# Nanobody recognition of a DUF1398 protein

The target was a bacterial DUF1398 domain-containing protein.

Target sequence: MSHAITNLKAALERADAVRPKSDGFPYLAETLRQSGVTRCRMAVPSNAMLYLTGAGPVAVQGTPLVTGMAGVPGFDRRAVIAALRADQAGETTFPEFVQGCWNAGVVWYDVDLDARTCTYFGADGDSYTETYPEVEVRR

Starting nanobody, numbered sequentially along the chain: EVQLVESGGGLVQPGRSLTLSCAASGSISDHVTMGWYRQAPGKQRELVAAISSVSTLYADSVKGRFTISRDNAKNSIYLQMNSLRPEDTALYYCARFGTRLGADEYWGQGTQVTVSS

Co-folded model of the target and the binder:
């Protein structure tokens, strides 16, 4: 197991241990940042995450949403925001969030952990960006 | 690392019921989605049911027959399977799902459900 993989696994376990029960995304992100993660990209149809870390990149494959050929829905900013708000409120399961993003035309999203931004991209150059608050996570 | 252990599988006749259980070895945040996949021989693993804090999701093939539930105090989830059919025969896996930025998806060892006369 590479050093980057070992570090990321430990960071993800720590992030789960320290995050609050409600709206824990900023705490998860800050924990990963403190462990050297600078950027992440999630490819929505494949449910695959790429982490860029100081110790090297790590790819993590989930269960794909799309396993054959599928048309790509058009980007719908209001639907993206609705999916995000439901996720933030705990009103949907993660598969519903991923499906909601796909249905809203999101093909991937990036998290910039230094800038504290999440950007959701459509296939044709459209995007939606939000910031998340700075939080304190003790080492 | 949290471990997931499934139990409750077995051989049952069509039309009968089973309850599957999954115990996690440690606390998992109630915003983290947990659920059940199944895999029949020669088929891809498919989502059966998922649950987060108060939200649930079911595959169309099991909707109305299966119910997922979660007991956070016991770090456990359950799958109540009613009106079982031969096509429900599969190895059933408890799973921790990913999050918007988070952890690798992972599964337990699985528990076999066989529906046959």
């Amino acid at each position: 197991m590479s050093h980057a993989i070992t570090n990321l696994k430990a960071a993800l376990e720590r992030a789960d241990a320290v995050r609050p029960k409600s709206d824990g995304f900023p705490y998860l992100a800050e924990t990963l940042r403190q462990s050297g993660v600078t950027r992440c990209r999630m490819a929505v149809p494949s449910n695959a995450m790429l982490y860029l870390t100081g110790a090297g990149p790590v790819a993590v494959q989930g269960t794909p949403l799309v396993t054959g050929m599928a048309g790509v829905p058009g980007f719908d900013r209001r639907a993206v925001i609705a999916a995000l708000r439901a996720d933030q409120a705990g009103e949907t399961t993660f598969p519903e969030f991923v499906q909601g993003c796909w249905n809203a035309g999101v093909v991937w999203y990036d998290v910039d952990l230094d800038a504290r931004t999440c950007t959701y991209f459509g296939a044709d150059g459209d995007s939606y960006t939000e910031t998340y608050p700075e939080v304190e996570v003790r080492r | 690392e949290v471990q997931l252990v499934e139990s409750g599988g077995g051989l049952v006749q069509p039309g009968r019921s089973l309850t599957l259980s999954c115990a996690a070895s440690g606390s998992i945040s109630d915003h983290v989605t947990m659920g059940w996949y199944r895999q029949a021989p020669g088929k891809q693993r498919e989502l059966v049911a998922a649950i987060s804090s108060v939200s649930t999701l079911y595959a169309d093939s099991v909707k109305g027959r299966f119910t997922i539930s979660r007991d956070n105090a016991k770090n456990s989830i359950y799958l109540q399977m009613n009106s079982l059919r031969p096509e429900d025969t599969a190895l059933y896996y408890c799973a921790r799902f990913g999050t918007r930025l988070g952890a690798d998806e992972y599964w337990g060892q699985g528990t076999q459900v066989t529906v046959s006369s």

All structures and binding outcomes described here were computed, not measured.

## CDR2 and the target's Gly90 loop

The first design changed binder Val54, which grazed target Gly90, to Arg. Against the starting nanobody, predicted binding strongly favored the variant, which became the template for further substitutions. Arg54 made a backbone hydrogen bond with target Gly90 and a salt bridge with Glu91, suggesting that a long, charged side chain suited this polar loop.

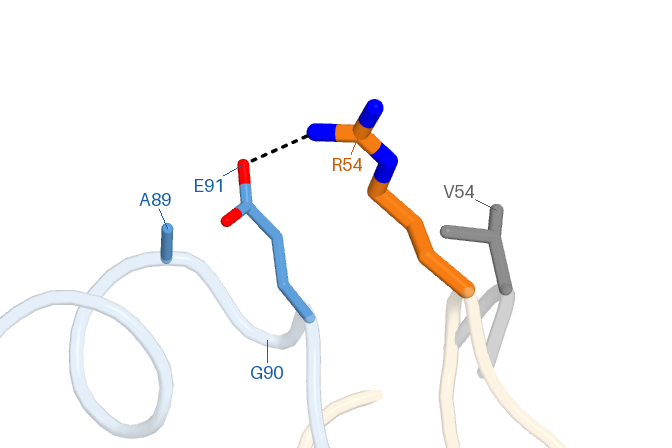
Val54 to Arg, with the old side chain gray, the new one orange, and target Ala89, Gly90 and Glu91 blue. Throughout, dashed lines are the polar contacts of just the one model drawn; the description keeps to bonds found in a majority of the models.

## The center of CDR3

Thr99 to Trp and Gly102 to Thr replaced residues that lightly touched target Leu28 and its surroundings. This variant was dropped, with far weaker predicted binding. Trp99 lay against target Arg19, Gly24, Phe25 and Leu28, and Thr102 against Leu12; the added contacts did not explain the loss.

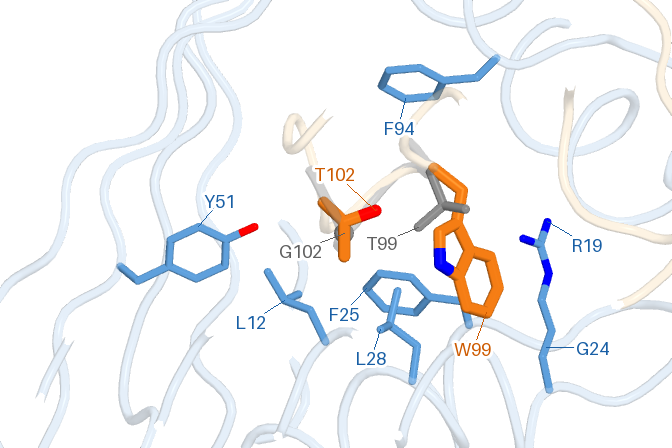
Thr99 to Trp and Gly102 to Thr, near target Leu12, Arg19 and Phe25.

Ser52 to Asn came with Gly98 to Leu and Thr99 to Trp. Binder Ser52 had engaged target Thr92 and Thr93, while the other two skimmed Phe94. In the prediction, this looked like a much worse binder than the template. Asn52 kept serine's contacts, Leu98 reached target Leu12, and Trp99 hydrogen-bonded to target Asp87. The Arg54 salt bridge disappeared, perhaps because added bulk shifted the binder.

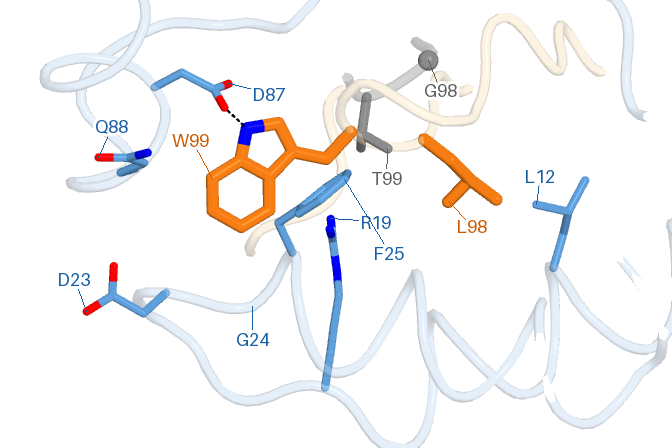
Thr99 to Trp and Gly98 to Leu, near target Leu12, Phe25 and Asp87.

Another design combined Gly102 to Thr, Ala103 to Leu and Asp104 to Leu. The glycine had brushed target Leu12, the alanine had contacted Tyr51 and Val60, and the aspartate had scarcely reached Val60. Once these substitutions were made, the predicted interaction was strengthened, and all three entered the template. Thr102 hydrogen-bonded to target Asp16, Leu103 added packing against target Asn47, Ala48, Met49 and Phe94, and Leu104 covered target Leu12 and Glu13. Greater nonpolar burial may have helped, though no single substitution could be credited.

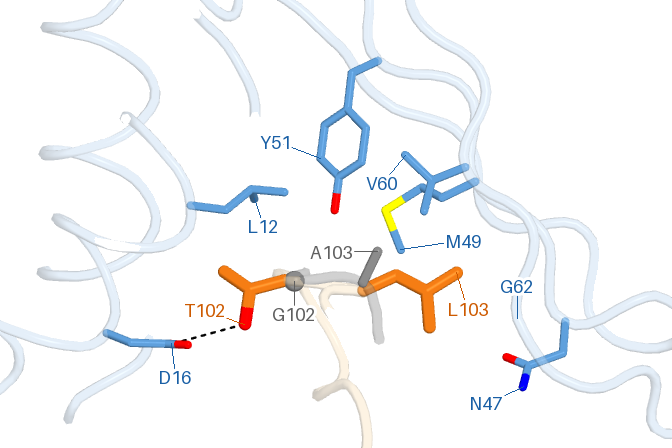
Ala103 to Leu and Gly102 to Thr, near target Leu12, Asp16, Met49 and Val60.

Thr99 to Trp was then made alone, where threonine had grazed target Arg19, Leu28 and Phe94. The predicted call was sharply reduced binding. The indole spread across target Phe25 and Asp87, but binder Phe97, Arg100 and Leu104 each lost packing. Every design containing Trp99 had fared badly, suggesting that its bulk disturbed the loop's fit.

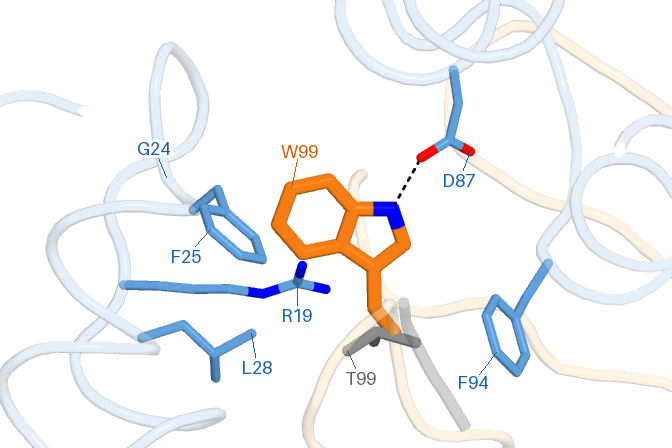
Thr99 to Trp, near target Arg19, Phe25, Leu28 and Asp87.

Leu103 to Ser shortened the side chain lying against target Met49, Val60 and Phe94. Predicted affinity held about level, and the template kept leucine. Serine hydrogen-bonded to the target backbone at Met49 and Val60, possibly offsetting the lost packing.

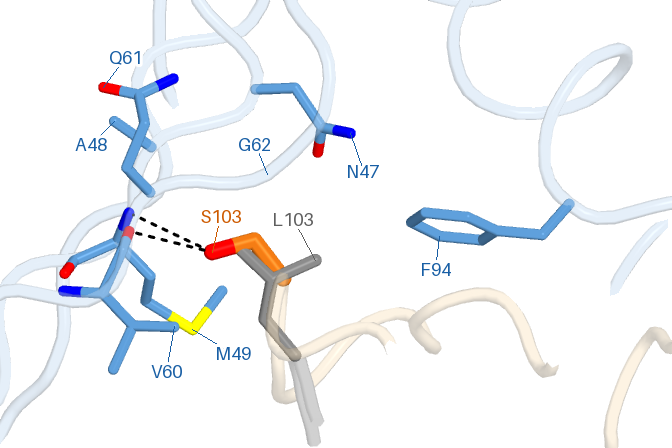
Leu103 to Ser, near target Asn47, Met49 and Val60.

## CDR2 and the base of CDR3

Arg54 to Lys was paired with Gly98 to Leu. The arginine now bonded to the target backbone at Ala89 and Gly90, and the glycine grazed Phe94. Against the variant, the template had a large predicted advantage. Lys54 preserved those bonds and Leu98 made only glancing contacts, leaving the cause unclear; the loop may have needed glycine's flexibility.

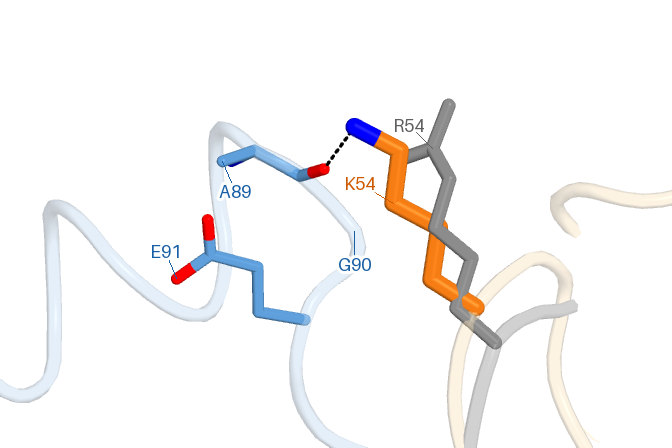
Arg54 to Lys, near target Ala89, Gly90 and Glu91.

Leu57 to Ile, Arg96 to His and Thr99 to Asn altered residues that respectively rested on target Glu96, formed a salt bridge with Asp16 and brushed Leu28. The variant was discarded, being predicted to bind far worse. Ile57 moved to target Glu91 and Thr92, His96 had no stable partner, and Asn99 remained marginal. Binder Thr33 also lost its hold on target Thr93 and Phe94. The missing salt bridge was one plausible cause, since histidine is shorter and usually neutral.

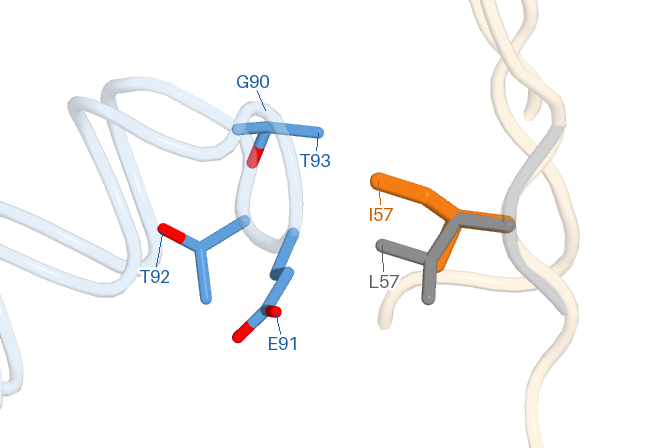
Leu57 to Ile near target Glu91 and Thr92, with the old binder laid onto the new pose.

Ser53 to Tyr enlarged a residue that scarcely met target Gly90. The modelled variant looked neither better nor worse than the template and was not adopted. The ring only skimmed target Ala89 and Gly90, probably burying too little surface to matter.

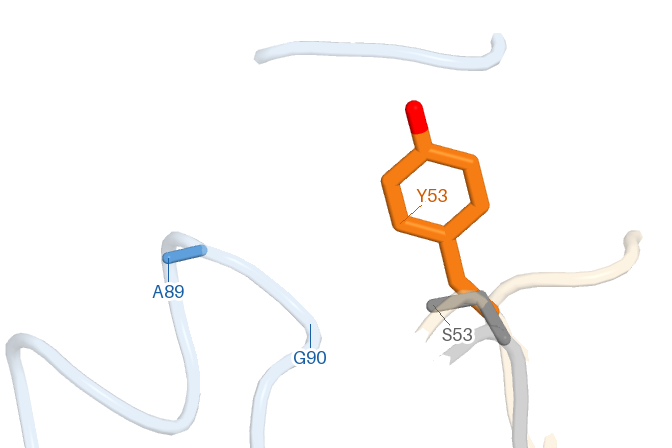
Ser53 to Tyr, near target Ala89 and Gly90.

Val32 to Asp, Ser53 to His and Gly98 to Tyr came together. The valine had no stable contact, while the others grazed target Gly90 and Phe94, respectively. With these substitutions, the predicted interaction was severely undermined. His53 stayed peripheral, and Tyr98 contacted target Leu12 and Asp16. Asp32 paired with target Arg19 but also approached Asp16, so charge repulsion or the loss of glycine could have been responsible.

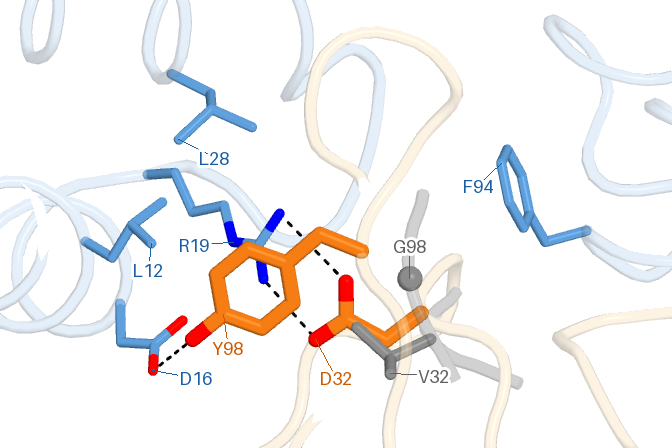
Gly98 to Tyr and Val32 to Asp, near target Leu12, Asp16 and Arg19.

## The pockets around target Phe25

His31 to Ser, Gly98 to Leu and Leu101 to His followed. The histidine had touched target Arg19 and Lys21, the glycine had grazed Phe94, and the leucine had nestled among Phe25, Leu28, Ala29, Leu32 and Val111. The prediction was greatly reduced binding. No reliable arrangement of the complex emerged, so contacts could offer no explanation.

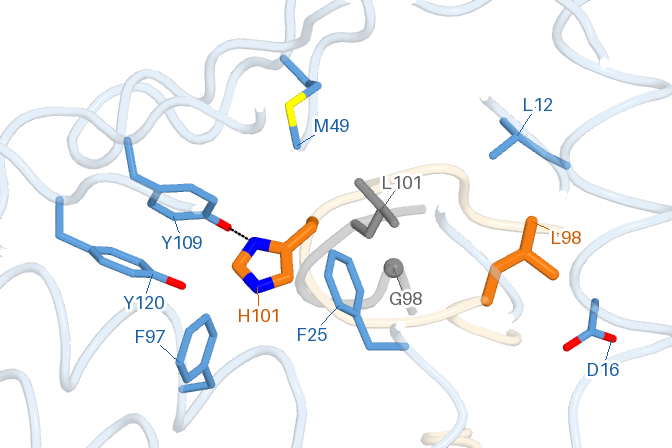
Leu101 to His and Gly98 to Leu, with target Leu12, Phe25 and Tyr109.

Phe97 to Ile accompanied Arg100 to Lys. Binder Phe97 had rested on target Phe94 and Pro95, while Arg100 lay among target aromatic rings and paired with Asp87. As a result of the substitutions, predicted affinity increased, and both joined the template. Ile97 still touched target Pro95; Lys100 kept the salt bridge and lay against target Phe25, Phe94 and Phe97. Lysine's aliphatic stem and charged tip seemed suited to this pocket, although either substitution could have supplied the gain.

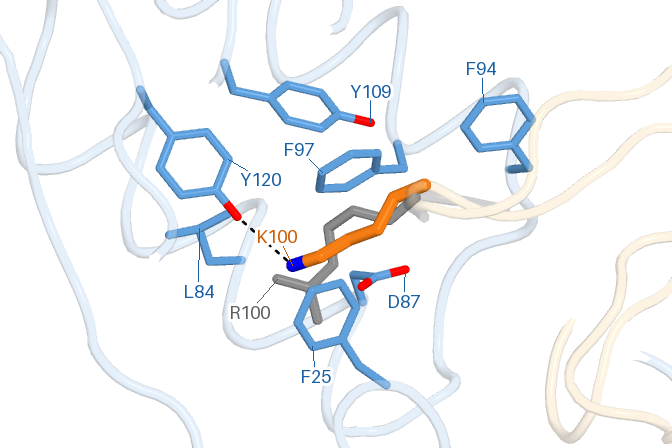
Arg100 to Lys, near target Phe25, Asp87, Phe94 and Phe97.

Ser29 to Asp, Lys100 to Tyr and Tyr106 to Glu replaced residues that respectively bonded to the target backbone at Asp16 and Val18, paired with Asp87 and brushed Asp16. The modelled variant looked like a far poorer binder than the template. Asp29 gained a salt bridge with target Arg19, but Tyr100 could not form one with target Asp87, and Glu106 sat near target Glu13. Poorer charge matching was a likely reason.

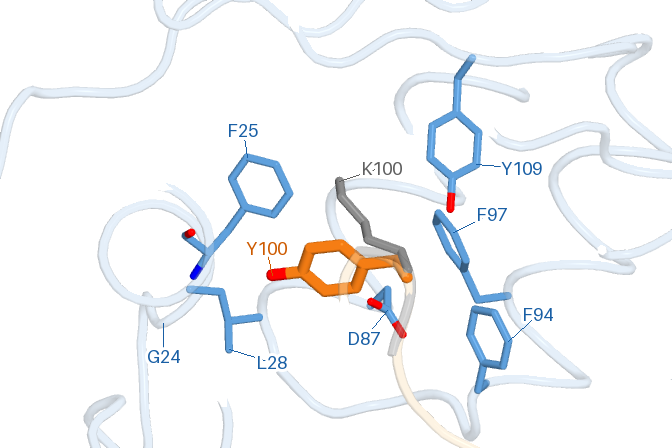
Lys100 to Tyr, near target Phe25, Asp87 and Phe94.

Leu101 to His, made alone, changed the residue occupying the target's Phe25, Leu32 and Val111 pocket. The predicted interaction was weakened. Histidine retained contact with target Phe25 and the backbone's bond to Tyr51 but lost the remaining packing, suggesting that a polar ring suited this hydrophobic site poorly.

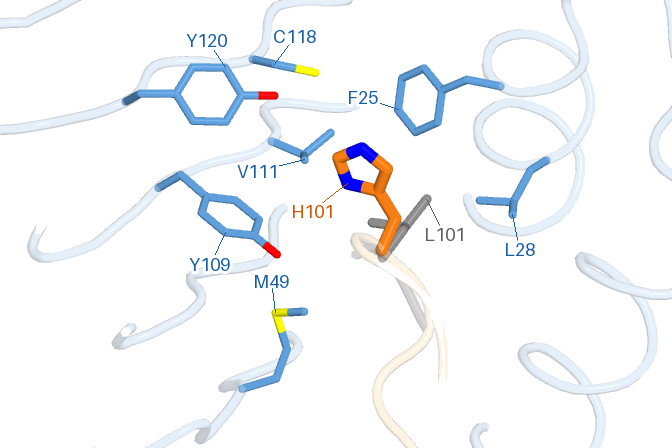
Leu101 to His, near target Phe25, Leu28 and Val111.

## The polar rim

Asp30 to Ser, His31 to Ser and Thr33 to Glu reshaped CDR1. The aspartate had lacked a stable partner, the histidine had touched target Leu28, and the threonine had engaged Phe94. The predicted call was reduced binding. Ser30 grazed target Lys21, Ser31 met target Arg19 and Lys21, and Glu33 kept the bond to the target's Phe94 backbone. Binder Val2 and Ser27 lost contacts, but no clear cause emerged.

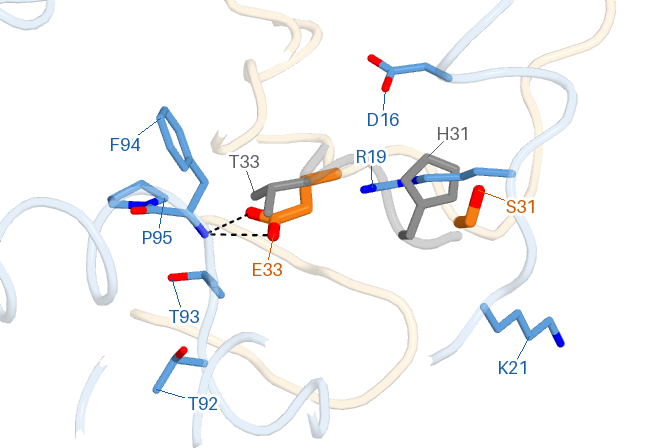
Thr33 to Glu and His31 to Ser, near target Arg19, Lys21, Thr93 and Phe94.

Ser55 to Leu replaced a residue hydrogen-bonded to target Glu96 and the Glu91 backbone. As a result, predicted affinity fell steeply. Leucine still lay against target Glu91 and Thr92 but made neither bond, implying that the small hydroxyl-bearing side chain mattered.

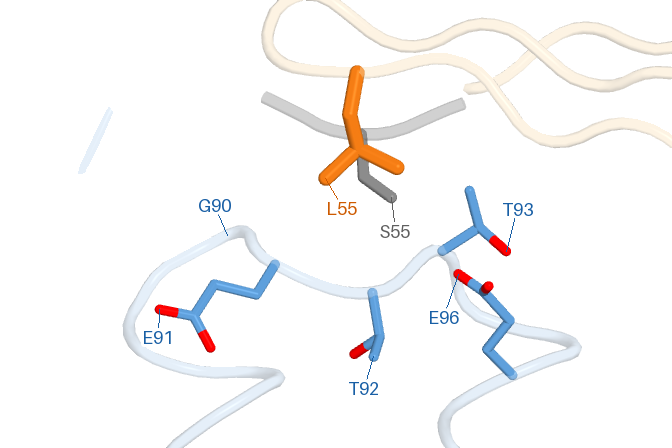
Ser55 to Leu, near target Glu91, Thr92 and Glu96.

Glu105 to Tyr changed a residue bonded to both the backbone and side chain of target Thr63. In predicted binding, the advantage went to the template. Tyrosine stayed against target Gly62 and bonded to Asn47, apparently an inadequate replacement for the Thr63 bonds.

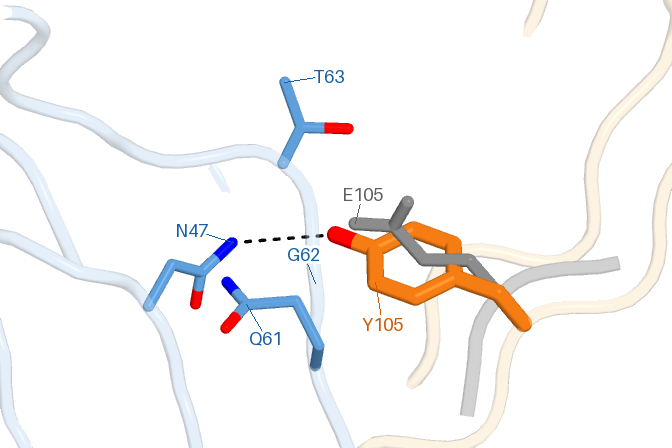
Glu105 to Tyr, near target Asn47, Gly62 and Thr63.

## The whole interface

The best design carried Val54 to Arg, Phe97 to Ile, Arg100 to Lys, Gly102 to Thr, Ala103 to Leu and Asp104 to Leu. It had a confidently modelled interface and was predicted to bind far better than the starting nanobody.

Its sequence: EVQLVESGGGLVQPGRSLTLSCAASGSISDHVTMGWYRQAPGKQRELVAAISSRSTLYADSVKGRFTISRDNAKNSIYLQMNSLRPEDTALYYCARIGTKLTLLEYWGQGTQVTVSS

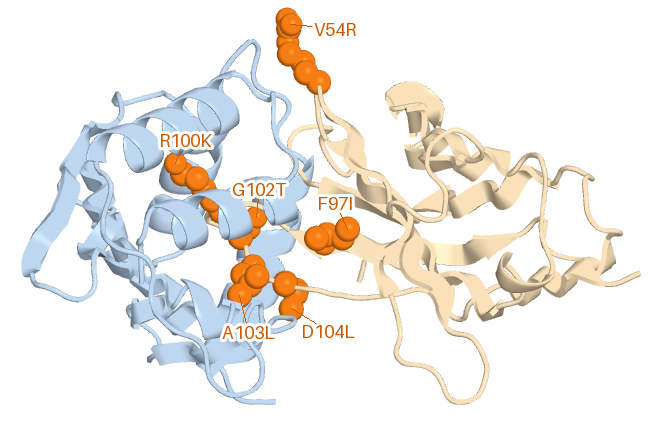
The final complex, with the target pale blue, the binder pale orange, and side chains differing from the start as orange spheres.

The predictions favored a CDR3 anchored by a positive side chain at binder position 100, paired with target Asp87, and by leucine at 101 in the adjoining hydrophobic pocket. Around these, they favored binder Ser55 and Glu105 for their hydrogen bonds, probably Arg96 opposite target Asp16, and Arg54 over valine, although its initial salt bridge did not persist. Position 103 accepted leucine or serine, and 53 accepted serine or tyrosine. Ile97, Lys100, Thr102 and Leu104 were supported only in combinations.

The predictions disfavored tryptophan at binder position 99, histidine at 101, leucine at 55 and tyrosine at 105. Less directly, they argued against enlarging binder Gly98 or placing acidic side chains near target Glu13 and Asp16.